Design review of a minibinder against a Nocardia acyl-CoA dehydrogenase family protein

The target was an acyl-CoA dehydrogenase family protein from Nocardia, possibly a single domain of it. Its site was mostly helical, with a nonpolar stretch bordered by charged side chains.

Target sequence: MIGAALPLVLAAYLGVADAAVDLTAHLLAGRSEAHTIQSAGEMLNAYTTAEDLITAMFTDSENLNFPNTDTYAARTLSRKTVASDALITTVRLAIETTGGAGYSRACDLERLYRDIHGCQFHPLPRAKQTRFSGRVLLGHNPLG

The starting binder, 69 residues long: MIEKIKRLASALKNGDEEEYERVLKELFPNQPEAIEVLKFFFSSYDRDRFQEALEKILEAWEKIIEENQ

Every structure and binding effect described here was computed, and none was measured. Each mutant was built from the current lead, initially the starting binder, and compared with it. Mutated positions always belong to the binder.

The mutation F to V at position 50 replaced a ring in binder helix 4 that lay against target L8, A11 and A12. It was evaluated for its predicted effect on binding, and the call was unfavorable. Valine reached only A12, and was probably too small to fill the space above the two alanines.

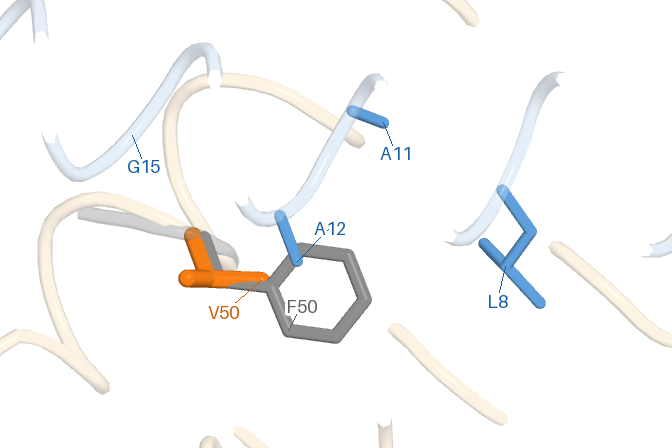
F to V at position 50 beside target L8, A11, A12 and G15, with the old side chain gray, the new one orange and target residues blue. These views use one predicted model apiece and draw its polar contacts as dashes; some don't hold up in repeat predictions, and the text doesn't count them.

L to Y at position 38 changed a helix 3 residue that rested on target L8 and V9. Compared with the current lead, this mutant showed a large loss of predicted affinity. Tyrosine kept both contacts and added hydrogen bonds to the target backbone at A5 and V9, while binder W61 and I65 lost contact with target E62. The bulky, polar ring may have shifted how the binder sat.

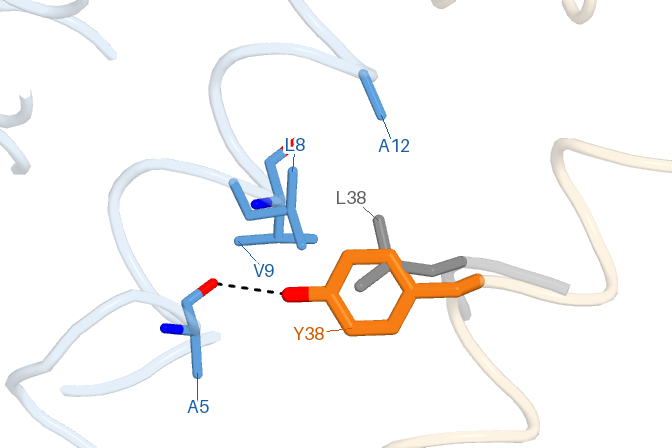
L to Y at position 38, with target A5, L8, V9 and A12.

V to I at position 37 came with I to F at position 57, where the old residues touched target H122 and F58, respectively. Here the pair sharply lowered predicted binding. I37 stayed on H122, and F57 spread across target A11, L14, I54, T55 and F58, but binder L8 and F50 both lost target L8. The larger ring may have wedged the surfaces apart, although neither mutation was tested alone.

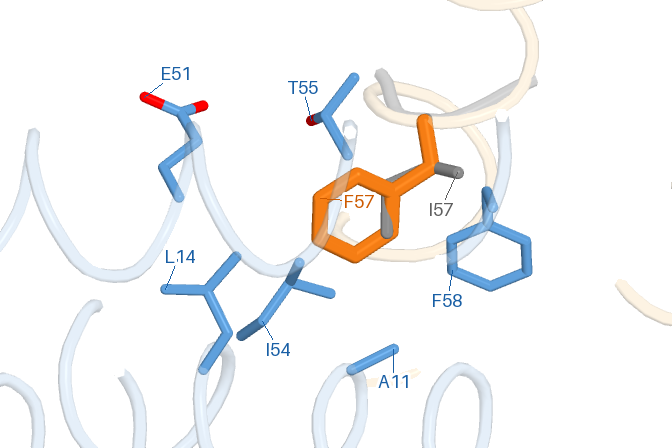
I to F at position 57, with target A11, L14, E51, I54, T55 and F58.

L to F at position 27 altered a helix 2 residue that only grazed target L8. The short version was likely no change in predicted binding. Phenylalanine found no lasting contact with the target, which suggested a peripheral position.

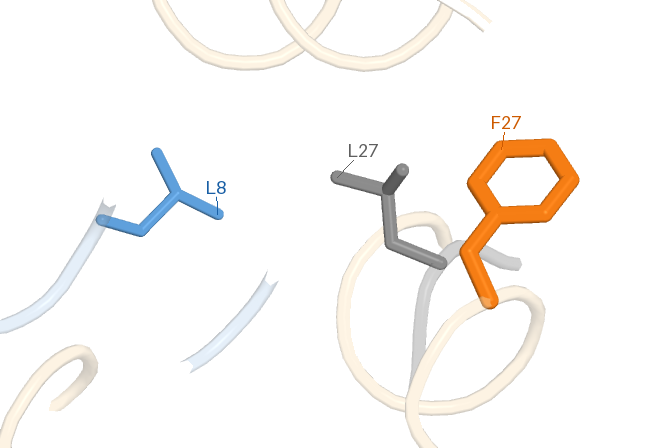
L to F at position 27, with target L8.

Q to D at position 31 was combined with D to Y at position 46. Q31 had touched target M1 and hydrogen-bonded to its backbone. D46 had lain on target V16 and formed a salt bridge with R111, close to the like charge of D115. On this prediction, the pair would make binding stronger. D31 merely brushed target A5, whereas Y46 covered V16, L112 and D115 and hydrogen-bonded to D115. Trading charge repulsion for a hydrogen bond and wider packing was a plausible reason, though the two effects were not separated. This mutant became the current lead.

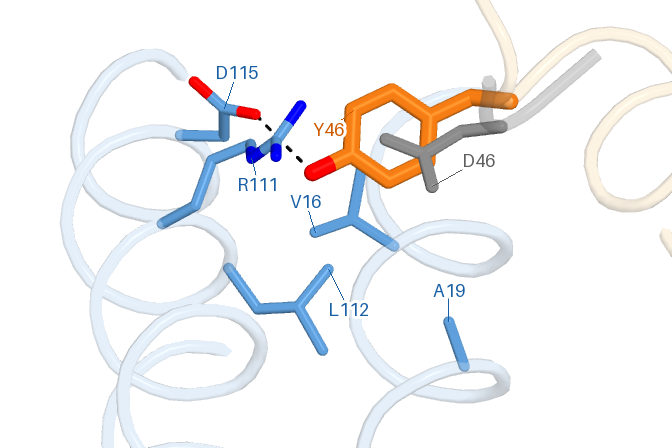
D to Y at position 46, with target V16, A19, R111, L112 and D115.

I to E at position 64 changed a residue that sat against target T59. The predicted effect on binding was judged neutral. Glutamate kept the contact, probably because this spot near the end of helix 4 was exposed enough to accept a charge.

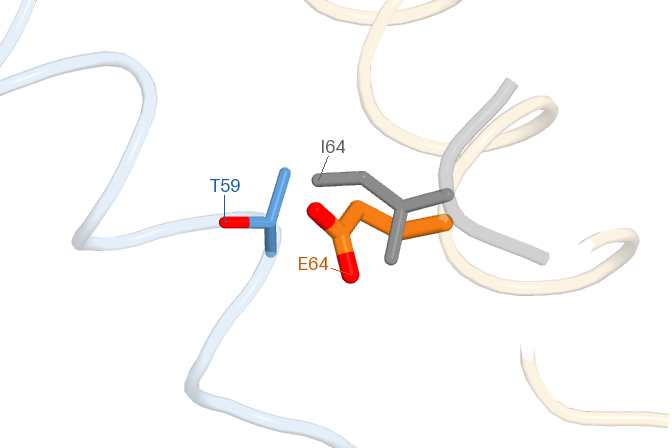
I to E at position 64, with target T59.

L to F at position 38 was paired with F to Q at position 41. L38 had contacted target L8 and V9, and F41 had covered A12, Y13 and V16. Relative to the current lead, the mutant lost predicted affinity. F38 retained the leucine's contacts, but Q41 only skimmed A12. Uncovering that nonpolar patch was a likely cost, and the added bulk at position 38 may also have contributed.

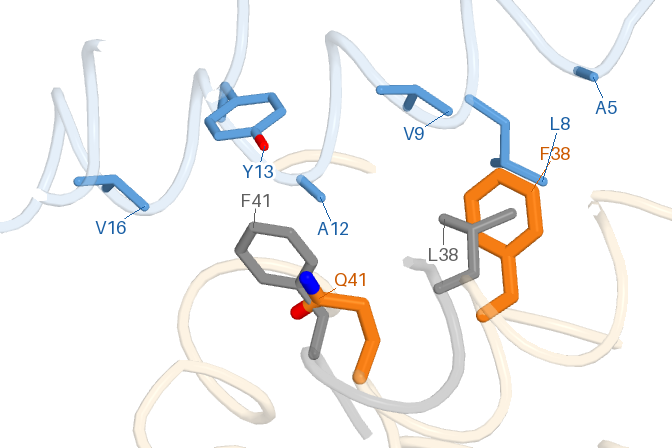
L to F at position 38 and F to Q at position 41, with target A5, L8, V9, A12, Y13 and V16.

F to Y at position 28 came with A to N at position 34. F28 had rested on target A4, A5 and L8, while A34 had hardly reached A5. Here the mutations kept predicted binding steady. Y28 made only glancing contact with target L6, L8 and V9, as did N34 with V9 and H122. The contacts did not explain why looser packing cost so little.

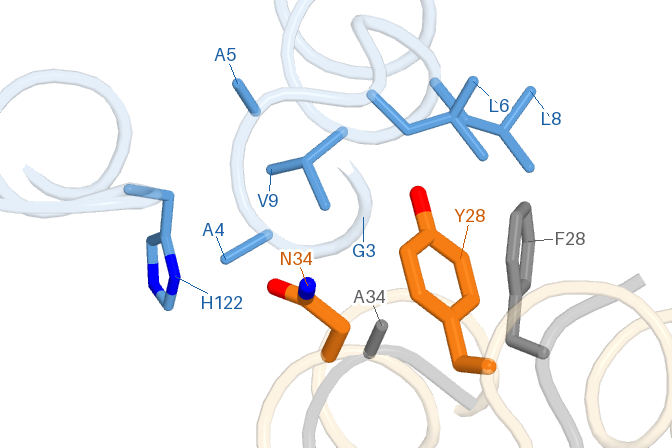
F to Y at position 28 and A to N at position 34, with target G3, A4, A5, L6, L8, V9 and H122.

R to Y at position 49 replaced an arginine that lay along target G15, A19 and D22 and formed salt bridges with D18 and D22. In short, predicted binding was likely unchanged. Tyrosine covered the same residues and hydrogen-bonded to D22, which may have made up for the lost salt bridges.

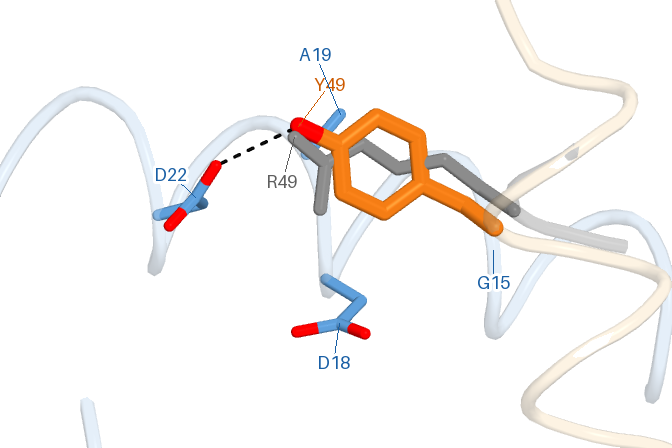
R to Y at position 49, with target G15, D18, A19 and D22.

F to L at position 50 again replaced the ring on target L8, A11 and A12. By this prediction, binding would be no different. Leucine lost L8, as valine had, but held both A11 and A12. Covering the two alanines therefore seemed to matter more than having an aromatic ring.

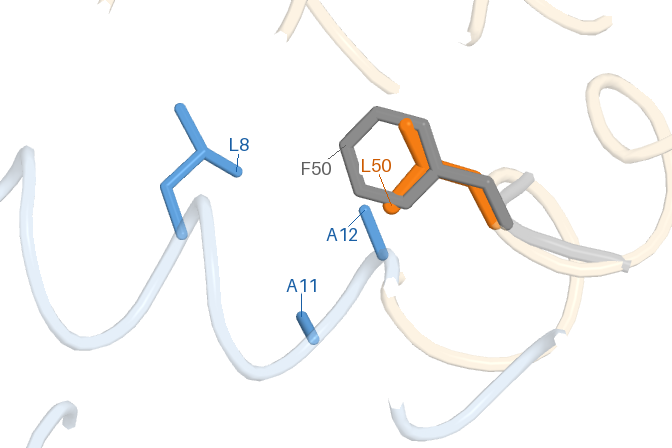
F to L at position 50, with target L8, A11 and A12.

Y to K at position 45 changed a loop residue that leaned on target R111 and hydrogen-bonded to it. Its effect on binding was modelled, and the call was neutral. Lysine gave up those interactions and put a like charge near R111. A flexible, exposed side chain may have softened the repulsion, but the contacts alone did not account for the result.

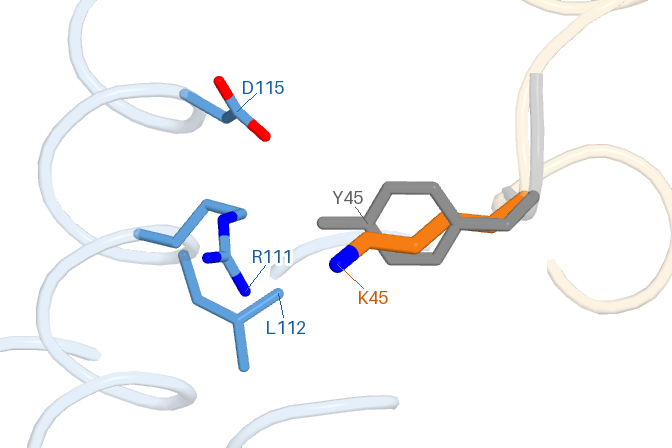
Y to K at position 45, with target R111, L112 and D115.

L to F at position 24 was combined with L to T at position 27, both leucines having only brushed target L8. Against the current lead, the mutant showed essentially no change in predicted affinity. F24 settled onto target L8 and T27 made no stable contact, while binder I5 and L8 lost that same target residue. One nonpolar contact may simply have displaced others.

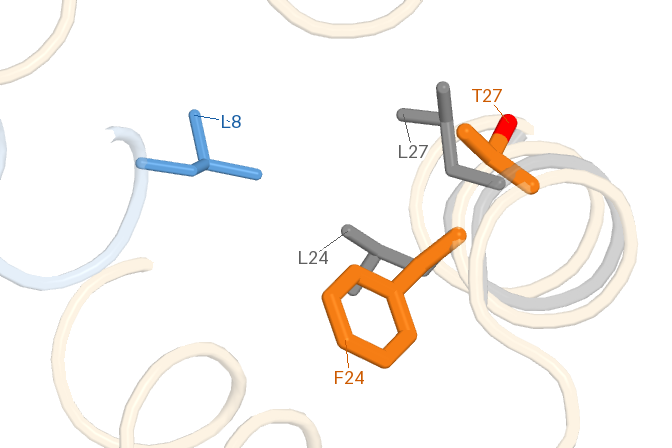
L to F at position 24 and L to T at position 27, with target L8.

D to E at position 31 lengthened a loop residue that scarcely touched target A5. Here the mutation left predicted binding about level. Glutamate reached target G3 and hydrogen-bonded to the backbone of A4 and A5, while binder M1 lost target A4 and binder I5 lost target L8. The gains and losses may have cancelled.

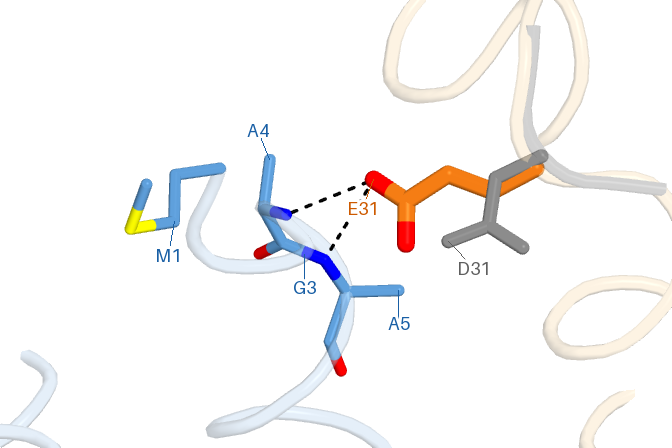
D to E at position 31, with target M1, G3, A4 and A5.

R to L at position 49 came with I to V at position 57. R49 had formed salt bridges with target D18 and D22, and I57 had touched F58. The short version was likely worse binding, as computed. L49 kept only target G15 and A19, and V57 stayed on F58. Binder K56 picked up a salt bridge with D18, but binder F41 lost target V16. Unlike tyrosine, leucine offered the aspartates no polar partner, a possible cause that could not be separated from the smaller residue at position 57.

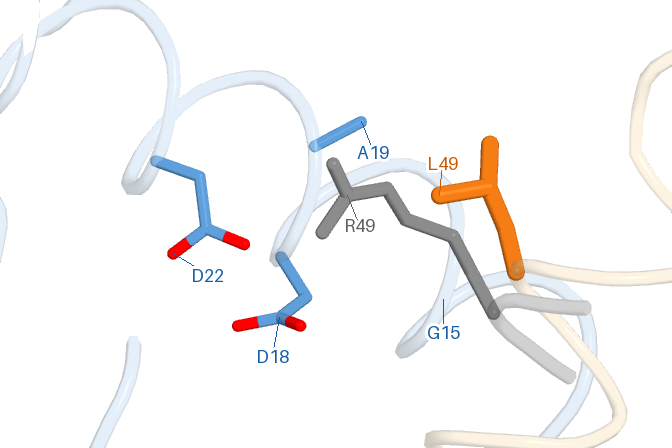
R to L at position 49, with target G15, D18, A19 and D22.

Y to E at position 45 replaced the tyrosine that touched and hydrogen-bonded to target R111. On this prediction, the mutation would strengthen binding. Glutamate formed a salt bridge with R111, which apparently outweighed its closeness to the like charge of target D115. Since lysine had brought no gain here, the negative charge was the likely reason. This mutant became the current lead.

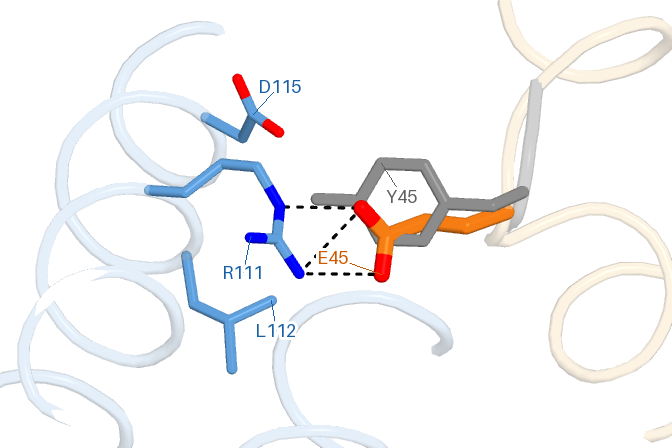
Y to E at position 45, with target R111, L112 and D115.

M to F at position 1 changed the binder's first residue, which rested on target A4. The predicted effect on binding was judged unfavorable. Phenylalanine kept A4 and also reached target F58 and S61, so the contacts gave no clear reason for the loss.

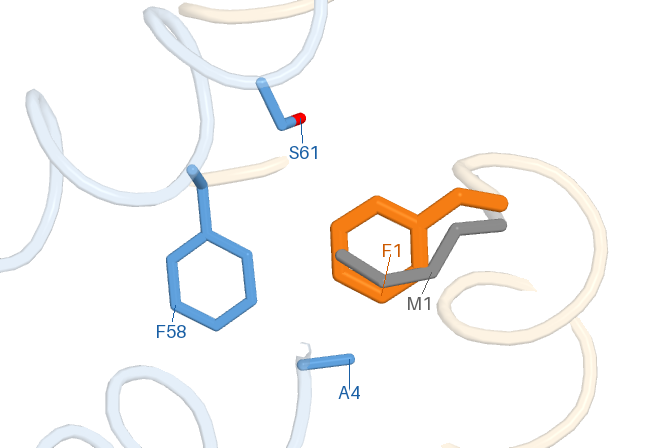
M to F at position 1, with target A4, F58 and S61.

F to Y at position 28 was paired with Y to K at position 46. F28 had lain on target A4, A5 and L8, and Y46 on V16, L112 and D115, with a hydrogen bond to D115. In comparison to the current lead, the mutant showed a loss of predicted affinity. Y28 kept the ring's contacts and hydrogen-bonded to the backbone of A4. K46 formed a salt bridge with D115, but lost L112 and sat near the like charge of R111. Because Y28 had been tolerated in another pair, the lysine was the likelier cause, though this was not isolated.

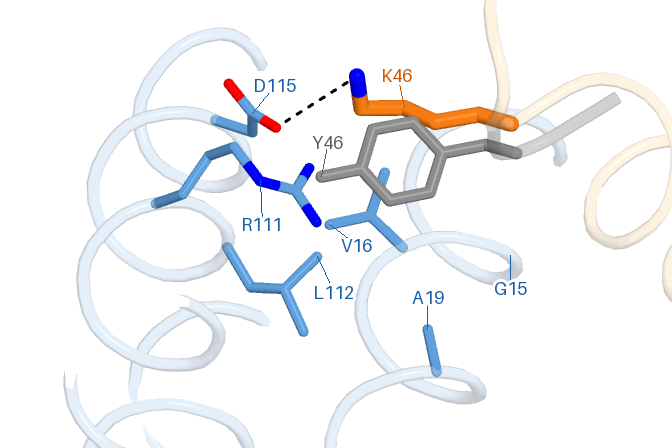
Y to K at position 46, with target G15, V16, A19, R111, L112 and D115.

The best design overall carried Q to D at position 31, Y to E at position 45 and D to Y at position 46. It was predicted to bind better than the starting binder, and its interface was modelled with confidence.

Its sequence: MIEKIKRLASALKNGDEEEYERVLKELFPNDPEAIEVLKFFFSSEYRDRFQEALEKILEAWEKIIEENQ

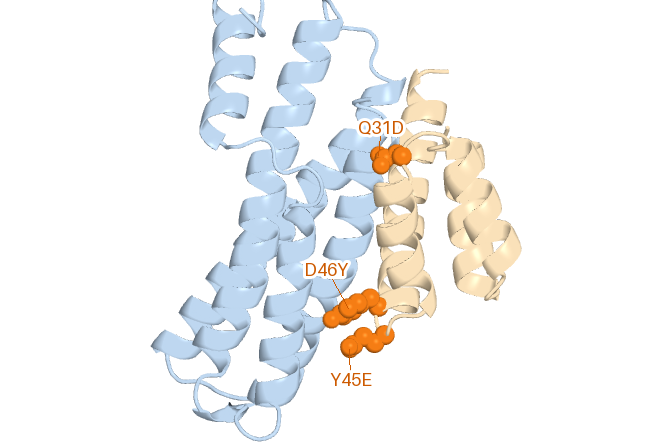
The whole final complex, with the target pale blue, the binder pale orange and the side chains that differ from the start as orange spheres.

The predictions favored a close-fitting nonpolar core over target L8, V9, A11, A12, Y13 and V16, made of leucine at binder position 38, phenylalanine at 41, and phenylalanine or leucine at 50. They also favored keeping I57 against target F58. Binder F28, L54 and W61 supplied further packing, though F28 was replaceable in one pair and the other two were never varied. At the charged border, the preferred residues were glutamate at 45 facing target R111, tyrosine at 46 covering V16, L112 and D115, and arginine or tyrosine at 49 offering a polar partner to D22. Positions 24, 27, 31, 34 and 64 tolerated the changes tried.

The predictions argued against tyrosine at 38, valine at 50 and phenylalanine at 1. Less firmly, because they were tested only in pairs, they disfavored phenylalanine at 38, glutamine at 41, lysine at 46, leucine at 49, isoleucine at 37, and a larger or smaller residue at 57. Extra contacts alone often failed to improve predicted binding, and the gains came with mutants that better matched the charges of target R111 and D115 while preserving the core.